# A minibinder against the molybdopterin synthase catalytic subunit

Target, the molybdopterin synthase catalytic subunit: MTLIVPFVEGSRVAEVGVCRKGEVDFPGLLEKFRRELRGEAGAIGCFVGIVRKTSKEGETVECLCYECSEETKEKLQEIASGIEKSPNISGVAIYHVVDELKPGEDVVYVLVAGKNRAEVFEVLPKIMNRVKTEVPIWKKEVTKTKEYWIHEIDDLSGKRDELPTS

Starting binder, 71 residues: QSERYREEQRKEFKKLRPKIRKMYKKLRKDQALAGDEDVSQKKSKKVQKKIHKMLDEMEDRVYAKVAAEAQ

In silico complex, binder last:
Amino acid sequence: MTLIVPFVEGSRVAEVGVCRKGEVDFPGLLEKFRRELRGEAGAIGCFVGIVRKTSKEGETVECLCYECSEETKEKLQEIASGIEKSPNISGVAIYHVVDELKPGEDVVYVLVAGKNRAEVFEVLPKIMNRVKTEVPIWKKEVTKTKEYWIHEIDDLSGKRDELPTS
Amino acid sequence: QSERYREEQRKEFKKLRPKIRKMYKKLRKDQALAGDEDVSQKKSKKVQKKIHKMLDEMEDRVYAKVAAEAQ
Repeated sequence: MTLIVPFVEGSRVAEVGVCRKGEVDFPGLLEKFRRELRGEAGAIGCFVGIVRKTSKEGETVECLCYECSEETKEKLQEIASGIEKSPNISGVAIYHVVDELKPGEDVVYVLVAGKNRAEVFEVLPKIMNRVKTEVPIWKKEVTKTKEYWIHEIDDLSGKRDELPTS
Repeated sequence: QSERYREEQRKEFKKLRPKIRKMYKKLRKDQALAGDEDVSQKKSKKVQKKIHKMLDEMEDRVYAKVAAEAQ
């Protein structure tokens, strides 16, 4: 068991989670995140991934359905903790929703606190790129004509033939 | 019928979870031994590609089972 002692200089604990839709109150998450910084940050950056109404091919999305593994949270923690090691980063939070999501619903919440805006803007896209490539989380896109897992790594080939329907 | 498909899919994915966990545990061990960030990233991508293939094959099994039940 690892204890985080409040008076240990430089100690930080990144917050991560895998959650169902509706479980994260983002304004509340942001407020909690701000309180935990204790005035050490000059900027907070937020990224909220949202289900788009239209697929990459232009079709209407009916569902973006996520699955994960038992290793997902641990990998999120590794990413967040690694980023928090930077002396100019005051905090990182990453929460990924794993559920059957409709257009407009939230997919992922990322919060980064840094000394100034330059550190925050540099780190935010790096976190998302690592989540996409390293974290065992998968999404399936459902439209009226197609239902297939999205292959985001190096290759967009992975689209399947249209699935038969009723 | 859409709900039946989703129900069967969840059952089949649950069967894959132990295999995926084992693959990720091996990946983490292999990455620790490699020590090079570029090599480590390539190993992550290879594992993800293999898992995506497993997911595609799972969808085929689910489709076949649900279609057979509708006969």

The binder's two helices lie across a site combining an acidic stretch (target E67 to E78) with the exposed rings of target W138, W149 and H151. Below, residues numbered 63 or lower are the binder's, and the rest are the target's.

All structures and changes in binding are predictions, and none has been measured. Each design edits the parent, meaning the best design so far.

## Helix 1 and the end of helix 2

Design 1 is R17H, in helix 1, where arginine hydrogen-bonds to the backbone of target C68. The variant's affinity is estimated to be close to the parent's, and the parent stays. Histidine only grazes C68, which suggests that the bond is dispensable.

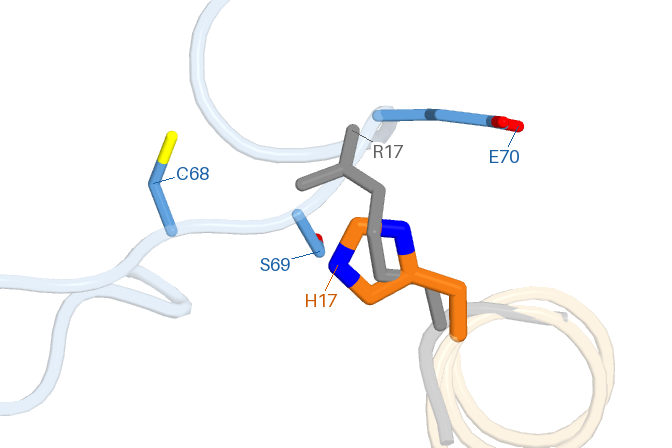
R17H near target C68, S69 and E70, with the old side chain gray, the new one orange and target residues blue. Here and below, any dashes link polar atoms that lie close in one sampled model; some don't hold up in repeat predictions, and the text doesn't count them.

Design 2, R17Y, replaces the same arginine and its bond to C68. The edit is predicted to compromise affinity severely. No reliable binding arrangement emerges, so the cause is unclear, though a bulky ring may fit poorly in this parent.

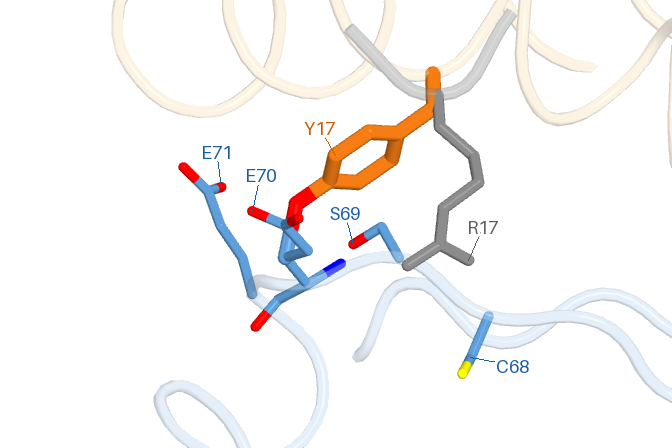
R17Y beside target C68 through E71.

Design 3 is Y63M, late in helix 2, where tyrosine rests against target P164. With methionine introduced, predicted affinity falls. The binder's placement becomes uncertain, and a flexible chain may be a poor substitute for a ring against proline.

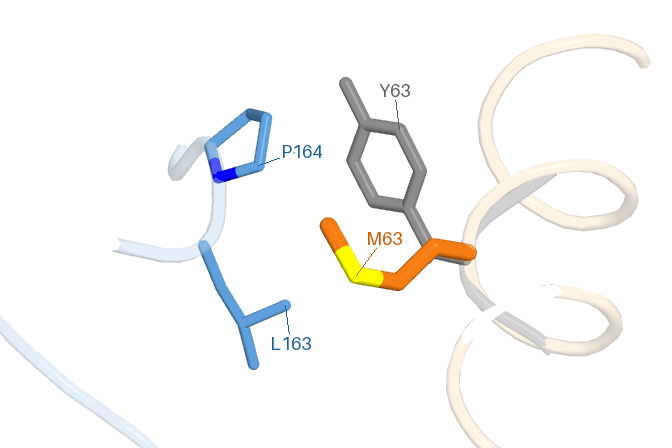
Y63M, overlaid on the parent's pose, with target L163 and P164.

Design 4 is F13Y+I20A+K49V. In helix 1, F13 lies against target E67 and W138, and I20 against W138, while K49 in helix 2 brushes I153 and D154. With these edits, expected affinity drops sharply. The complex cannot be modelled with confidence. Disturbed packing around W138 is a plausible cause, but no single edit can be blamed.

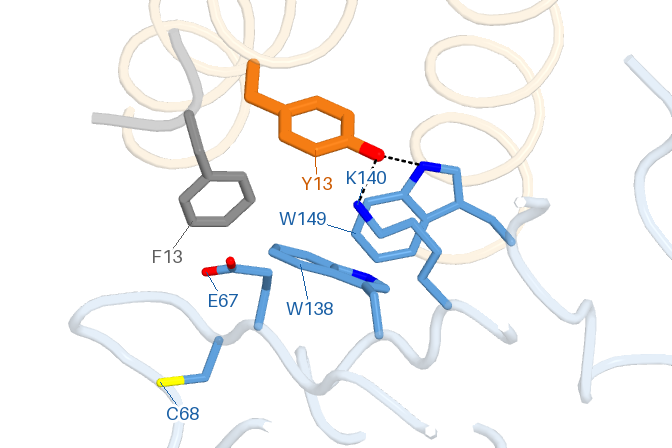
F13Y among target E67, W138 and W149.

Design 5, F13L, changes only the ring that meets target E67 and W138. Its affinity is estimated to be lower than the parent's. The binding arrangement is again uncertain, but leucine may lack the broad face that phenylalanine offers.

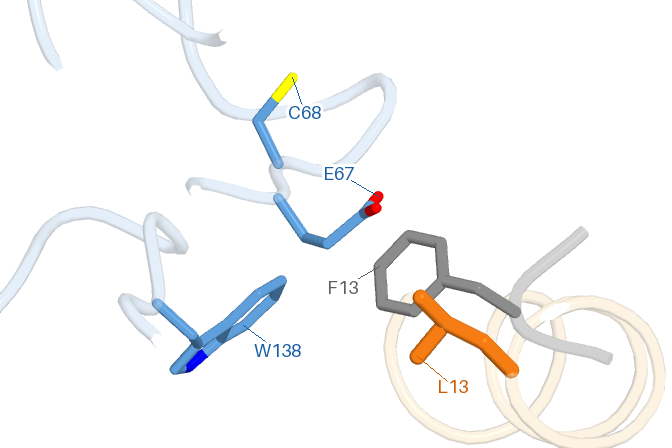
F13L with target E67, C68 and W138.

Design 6 is R21D. This helix 1 arginine contacts target E70 and E71 and forms a salt bridge with E70. Aspartate is predicted to improve affinity, and this design becomes the parent. D21 hydrogen-bonds to S69 and the E70 backbone, while binder R17 settles against S69. A short side chain that bonds directly to this loop apparently outweighs both the lost salt bridge and the like charge of E70.

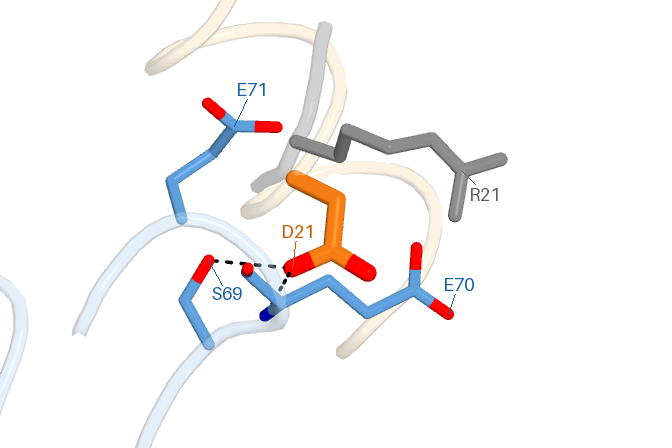
R21D beside target S69, E70 and E71.

## Around target W138 and W149

Design 7 is Q48L, in helix 2, where glutamine hydrogen-bonds to target W138 and the V135 backbone. With leucine introduced, computed affinity declines. L48 touches I153 but can make neither bond, and binder R17 and M58 lose contacts with S69 and W149. A new salt bridge from binder K25 to E71 does not compensate. The exposed target backbone probably needs a polar partner.

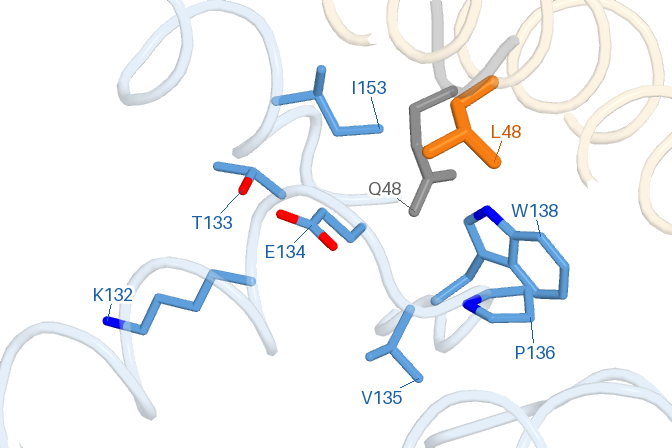
Q48L near target V135, W138 and I153.

Design 8 is R17Y+D21N+E59I. R17 and D21 bond to the target's C68 to E70 stretch, while E59 in helix 2 pairs with K140 and hydrogen-bonds to W149. With all three edits, predicted affinity falls. Y17 now finds a place, and both it and N21 bond to the E70 backbone. However, the bonds to C68 and S69 disappear, and I59 makes only nonpolar contact with E147 and W149. These polar losses may together explain the decline.

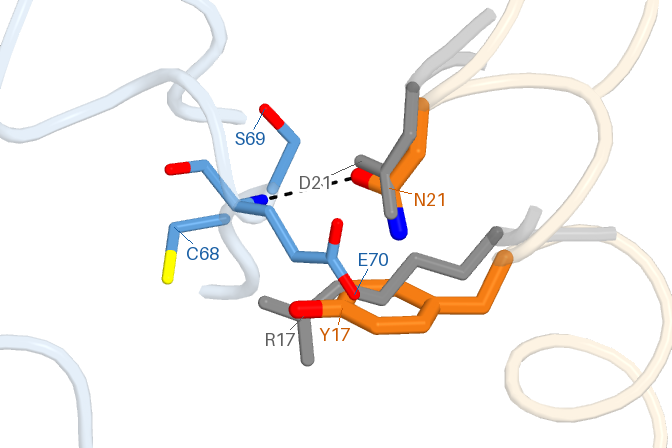
D21N and R17Y against target C68, S69 and E70.

Design 9 is I51S+H52Y+E59N, all in helix 2. I51 and H52 lie against target W138, H52 also meets H151, and E59 engages K140 and W149 close to the like charge of E147. The variant's affinity is estimated to be higher than the parent's, and all three edits carry forward.

The binder shifts. S51 hydrogen-bonds to W138, and Y52 reaches the K132 backbone while touching W138, H151 and I153. N59 lies along Y148 and W149 and bonds to the latter's backbone. Binder Q9 gains bonds to E147 and W149, although R10 loses its salt bridge to E100 and F13 leaves W138. New hydrogen bonds and reduced repulsion probably help, but the credit belongs to the set.

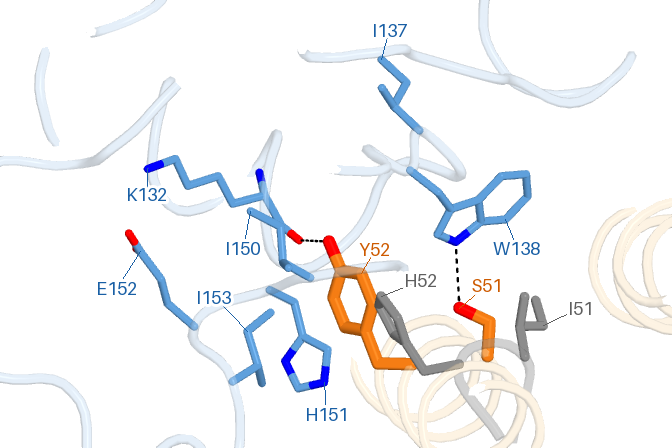
H52Y and I51S with target K132, W138, H151 and I153.

Design 10 is Q48V+M54K+D56Q, also in helix 2. Q48 bonds to target V135 and W138, M54 has no stable contact, and D56 bonds to H151. Together, the edits are predicted to compromise affinity heavily. V48 touches T133 and E134 without hydrogen bonding, K54 remains unengaged, and Q56 bonds to the W149 backbone instead. Binder Y52 also loses K132 and I153. The damage is consistent with Q48L, though the other edits may add to it.

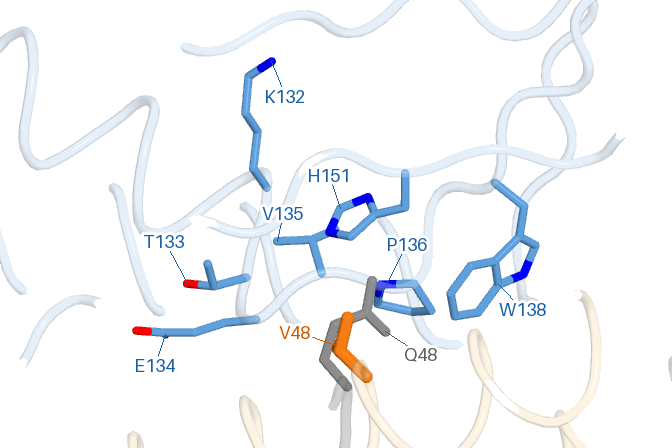
Q48V near target T133, E134, V135 and W138.

Design 11 is R6Q+R28G+Y52I. In helix 1, R6 forms a salt bridge with target E147, and R28 with E71 and E74, while Y52 spans K132, W138, H151 and I153. With these edits introduced, expected affinity falls steeply. Q6 only skims the surface, G28 has no steady contact, and I52 keeps just H151. Several anchors go at once, and glycine may also destabilize the helix.

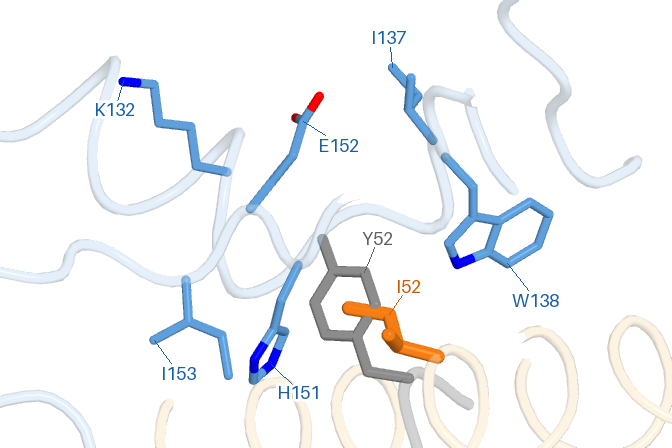
Y52I with target K132, W138, H151 and I153.

## The acidic patches and the neighboring core

Design 12 is K45R, where the helix 2 lysine lies against target T133 and E134. With arginine, predicted affinity stays about where it was, and the edit is not kept. R45 preserves both contacts and adds a salt bridge to E134, which may be too exposed to water to matter much.

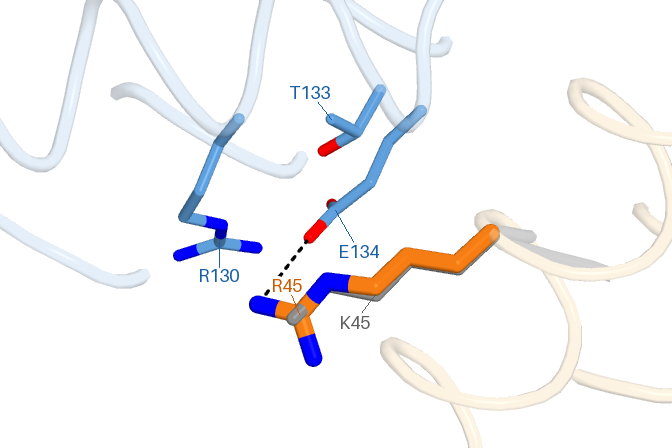
K45R beside target R130, T133 and E134.

Design 13, R28Y, replaces only the arginine paired with target E71 and E74. Its affinity is estimated to be below the parent's. Tyrosine touches E71 but forms no salt bridge, and binder Y24 trades E71 for W138. This acidic helix appears to want a positive charge opposite it.

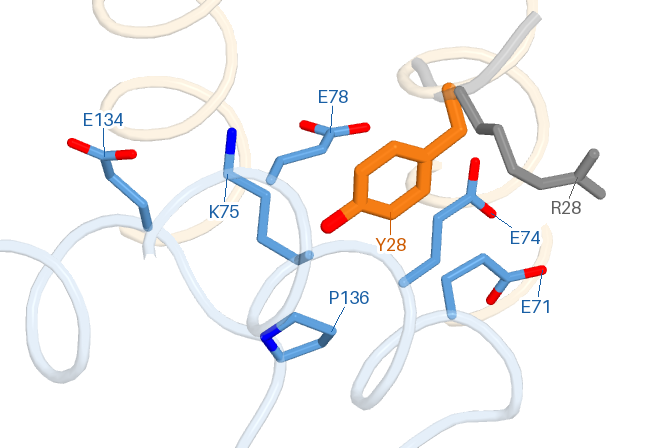
R28Y facing target E71, E74, K75 and E78.

Design 14 is I20L, at a helix 1 contact with target W138. Leucine gives an affinity that is predicted to be improved, making this design the parent. L20 keeps the contact, binder Y24 joins it on W138, and binder Q41 bonds to E134, although Q48 loses its bond to W138. Leucine's different branching may let the helix sit more snugly around the tryptophan.

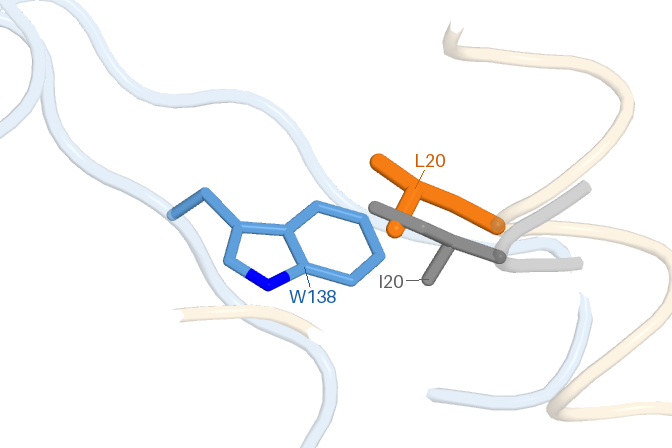
I20L against target W138.

## From target K75 to L156

Design 15 is Y5Q+Q48V+D56Y. Y5 in helix 1 grazes target E147, Q48 bonds to the V135 and I137 backbone, and D56 bonds to H151. With the edits introduced, modelled affinity decreases. Q5 remains marginal, Y56 reaches I150 and the H151 backbone, and V48 makes no hydrogen bonds. Binder Y52 swaps K132 and I153 for I137, K139 and I150. Losing Q48's bonds is again a likely contributor.

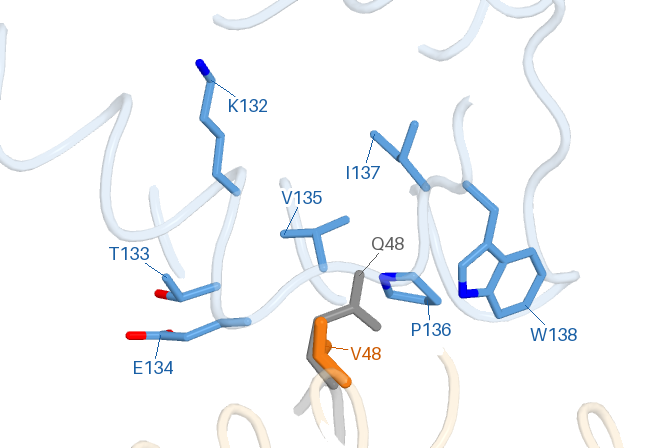
Q48V along target T133 to I137.

Design 16 is K49R, where the helix 2 lysine rests on target L156. With arginine, expected affinity is essentially unchanged, and the parent stays. R49 keeps that contact while binder K53 loses its own. Either long side chain seems adequate here.

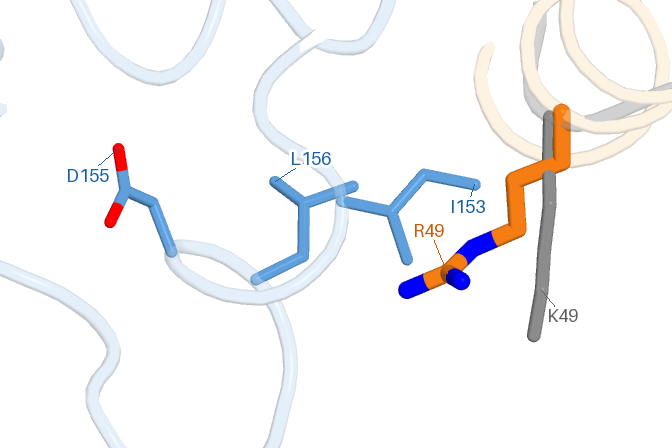
K49R near target I153, D155 and L156.

Design 17 is L20A+L27E+K45F. L20 touches target W138, L27 in helix 1 touches K75, and K45 meets T133 and E134. The variant's affinity is estimated to be lower than the parent's. A20 still reaches W138, E27 forms a salt bridge with K75, and F45 trades E134 for I153. Binder F13 and D21 regain contacts, but Y24 leaves W138, and Q31 and Q41 lose their bonds to K75 and E134. Those losses may outweigh the gains, though the edits cannot be separated.

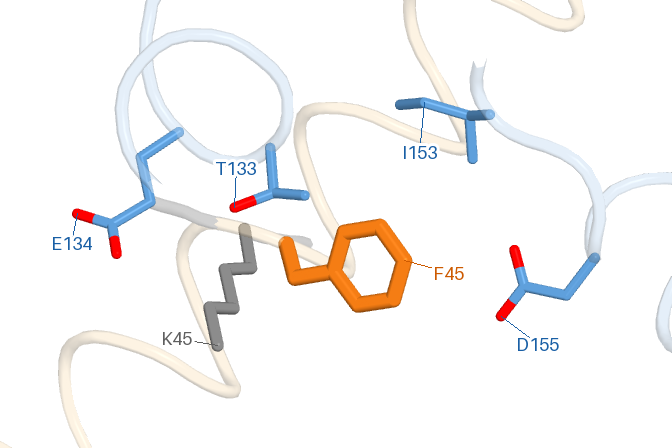
K45F with target T133, E134 and I153.

Design 18 is Y24M+Q48V+D56M. Y24 in helix 1 covers target E71, P136 and W138, Q48 bonds to the V135 and I137 backbone, and D56 bonds to H151. The combination is predicted to weaken affinity. M24 keeps those neighbors and adds S69, while V48 and M56 exchange hydrogen bonds for nonpolar contact. Broader packing apparently does not replace the polar links.

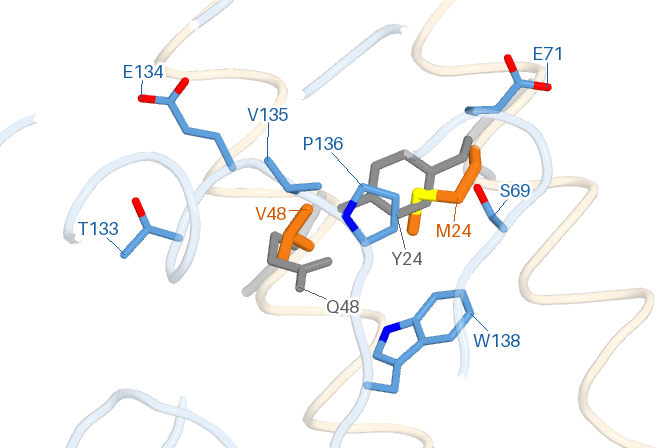
Q48V and Y24M with target E71, V135, P136 and W138.

Design 19, Y52E, changes only the tyrosine that bonds to the target's K132 backbone and touches W138, H151 and I153. With glutamate introduced, predicted affinity falls. E52 retains only H151, and binder R28, Q41 and K53 each lose a contact. As with isoleucine, the side chain probably lacks the ring and reach to span this pocket.

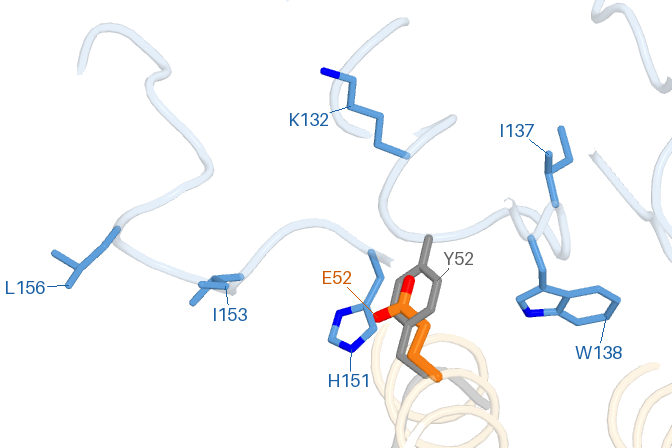
Y52E among target K132, W138, H151 and I153.

## The whole interface

The best design overall is design 14, which carries I20L+R21D+I51S+H52Y+E59N. Its interface is modelled with confidence, and it is predicted to bind far better than the starting binder.

Its sequence: QSERYREEQRKEFKKLRPKLDKMYKKLRKDQALAGDEDVSQKKSKKVQKKSYKMLDEMNDRVYAKVAAEAQ

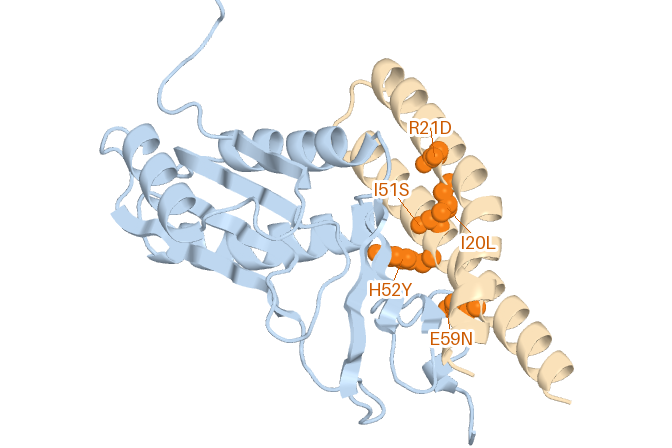
The final complex, with the target pale blue, the binder pale orange and side chains that differ from the start as orange spheres.

The predictions favor a binder that surrounds target W138 and W149 with nonpolar surface and hydrogen-bonds to the nearby backbone. Leucine suits position 20, with Y24 beside it, while F13, L55 and M58 cover W149. The best-supported polar anchors are glutamine at 48, tyrosine at 52 and arginine at 28, facing the acidic helix. Small polar residues at 51 and 59 are favored as a set with Y52. Aspartate is preferred to arginine at 21, although its loop contacts do not persist in the final model.

The predictions argue against nonpolar replacements for Q48, removing the charge at 28, and giving up the rings at 13 or 52, or at 63 in the starting pose. Lysine and arginine look interchangeable at 45 and 49, and an extra salt bridge alone is no assurance of tighter predicted binding.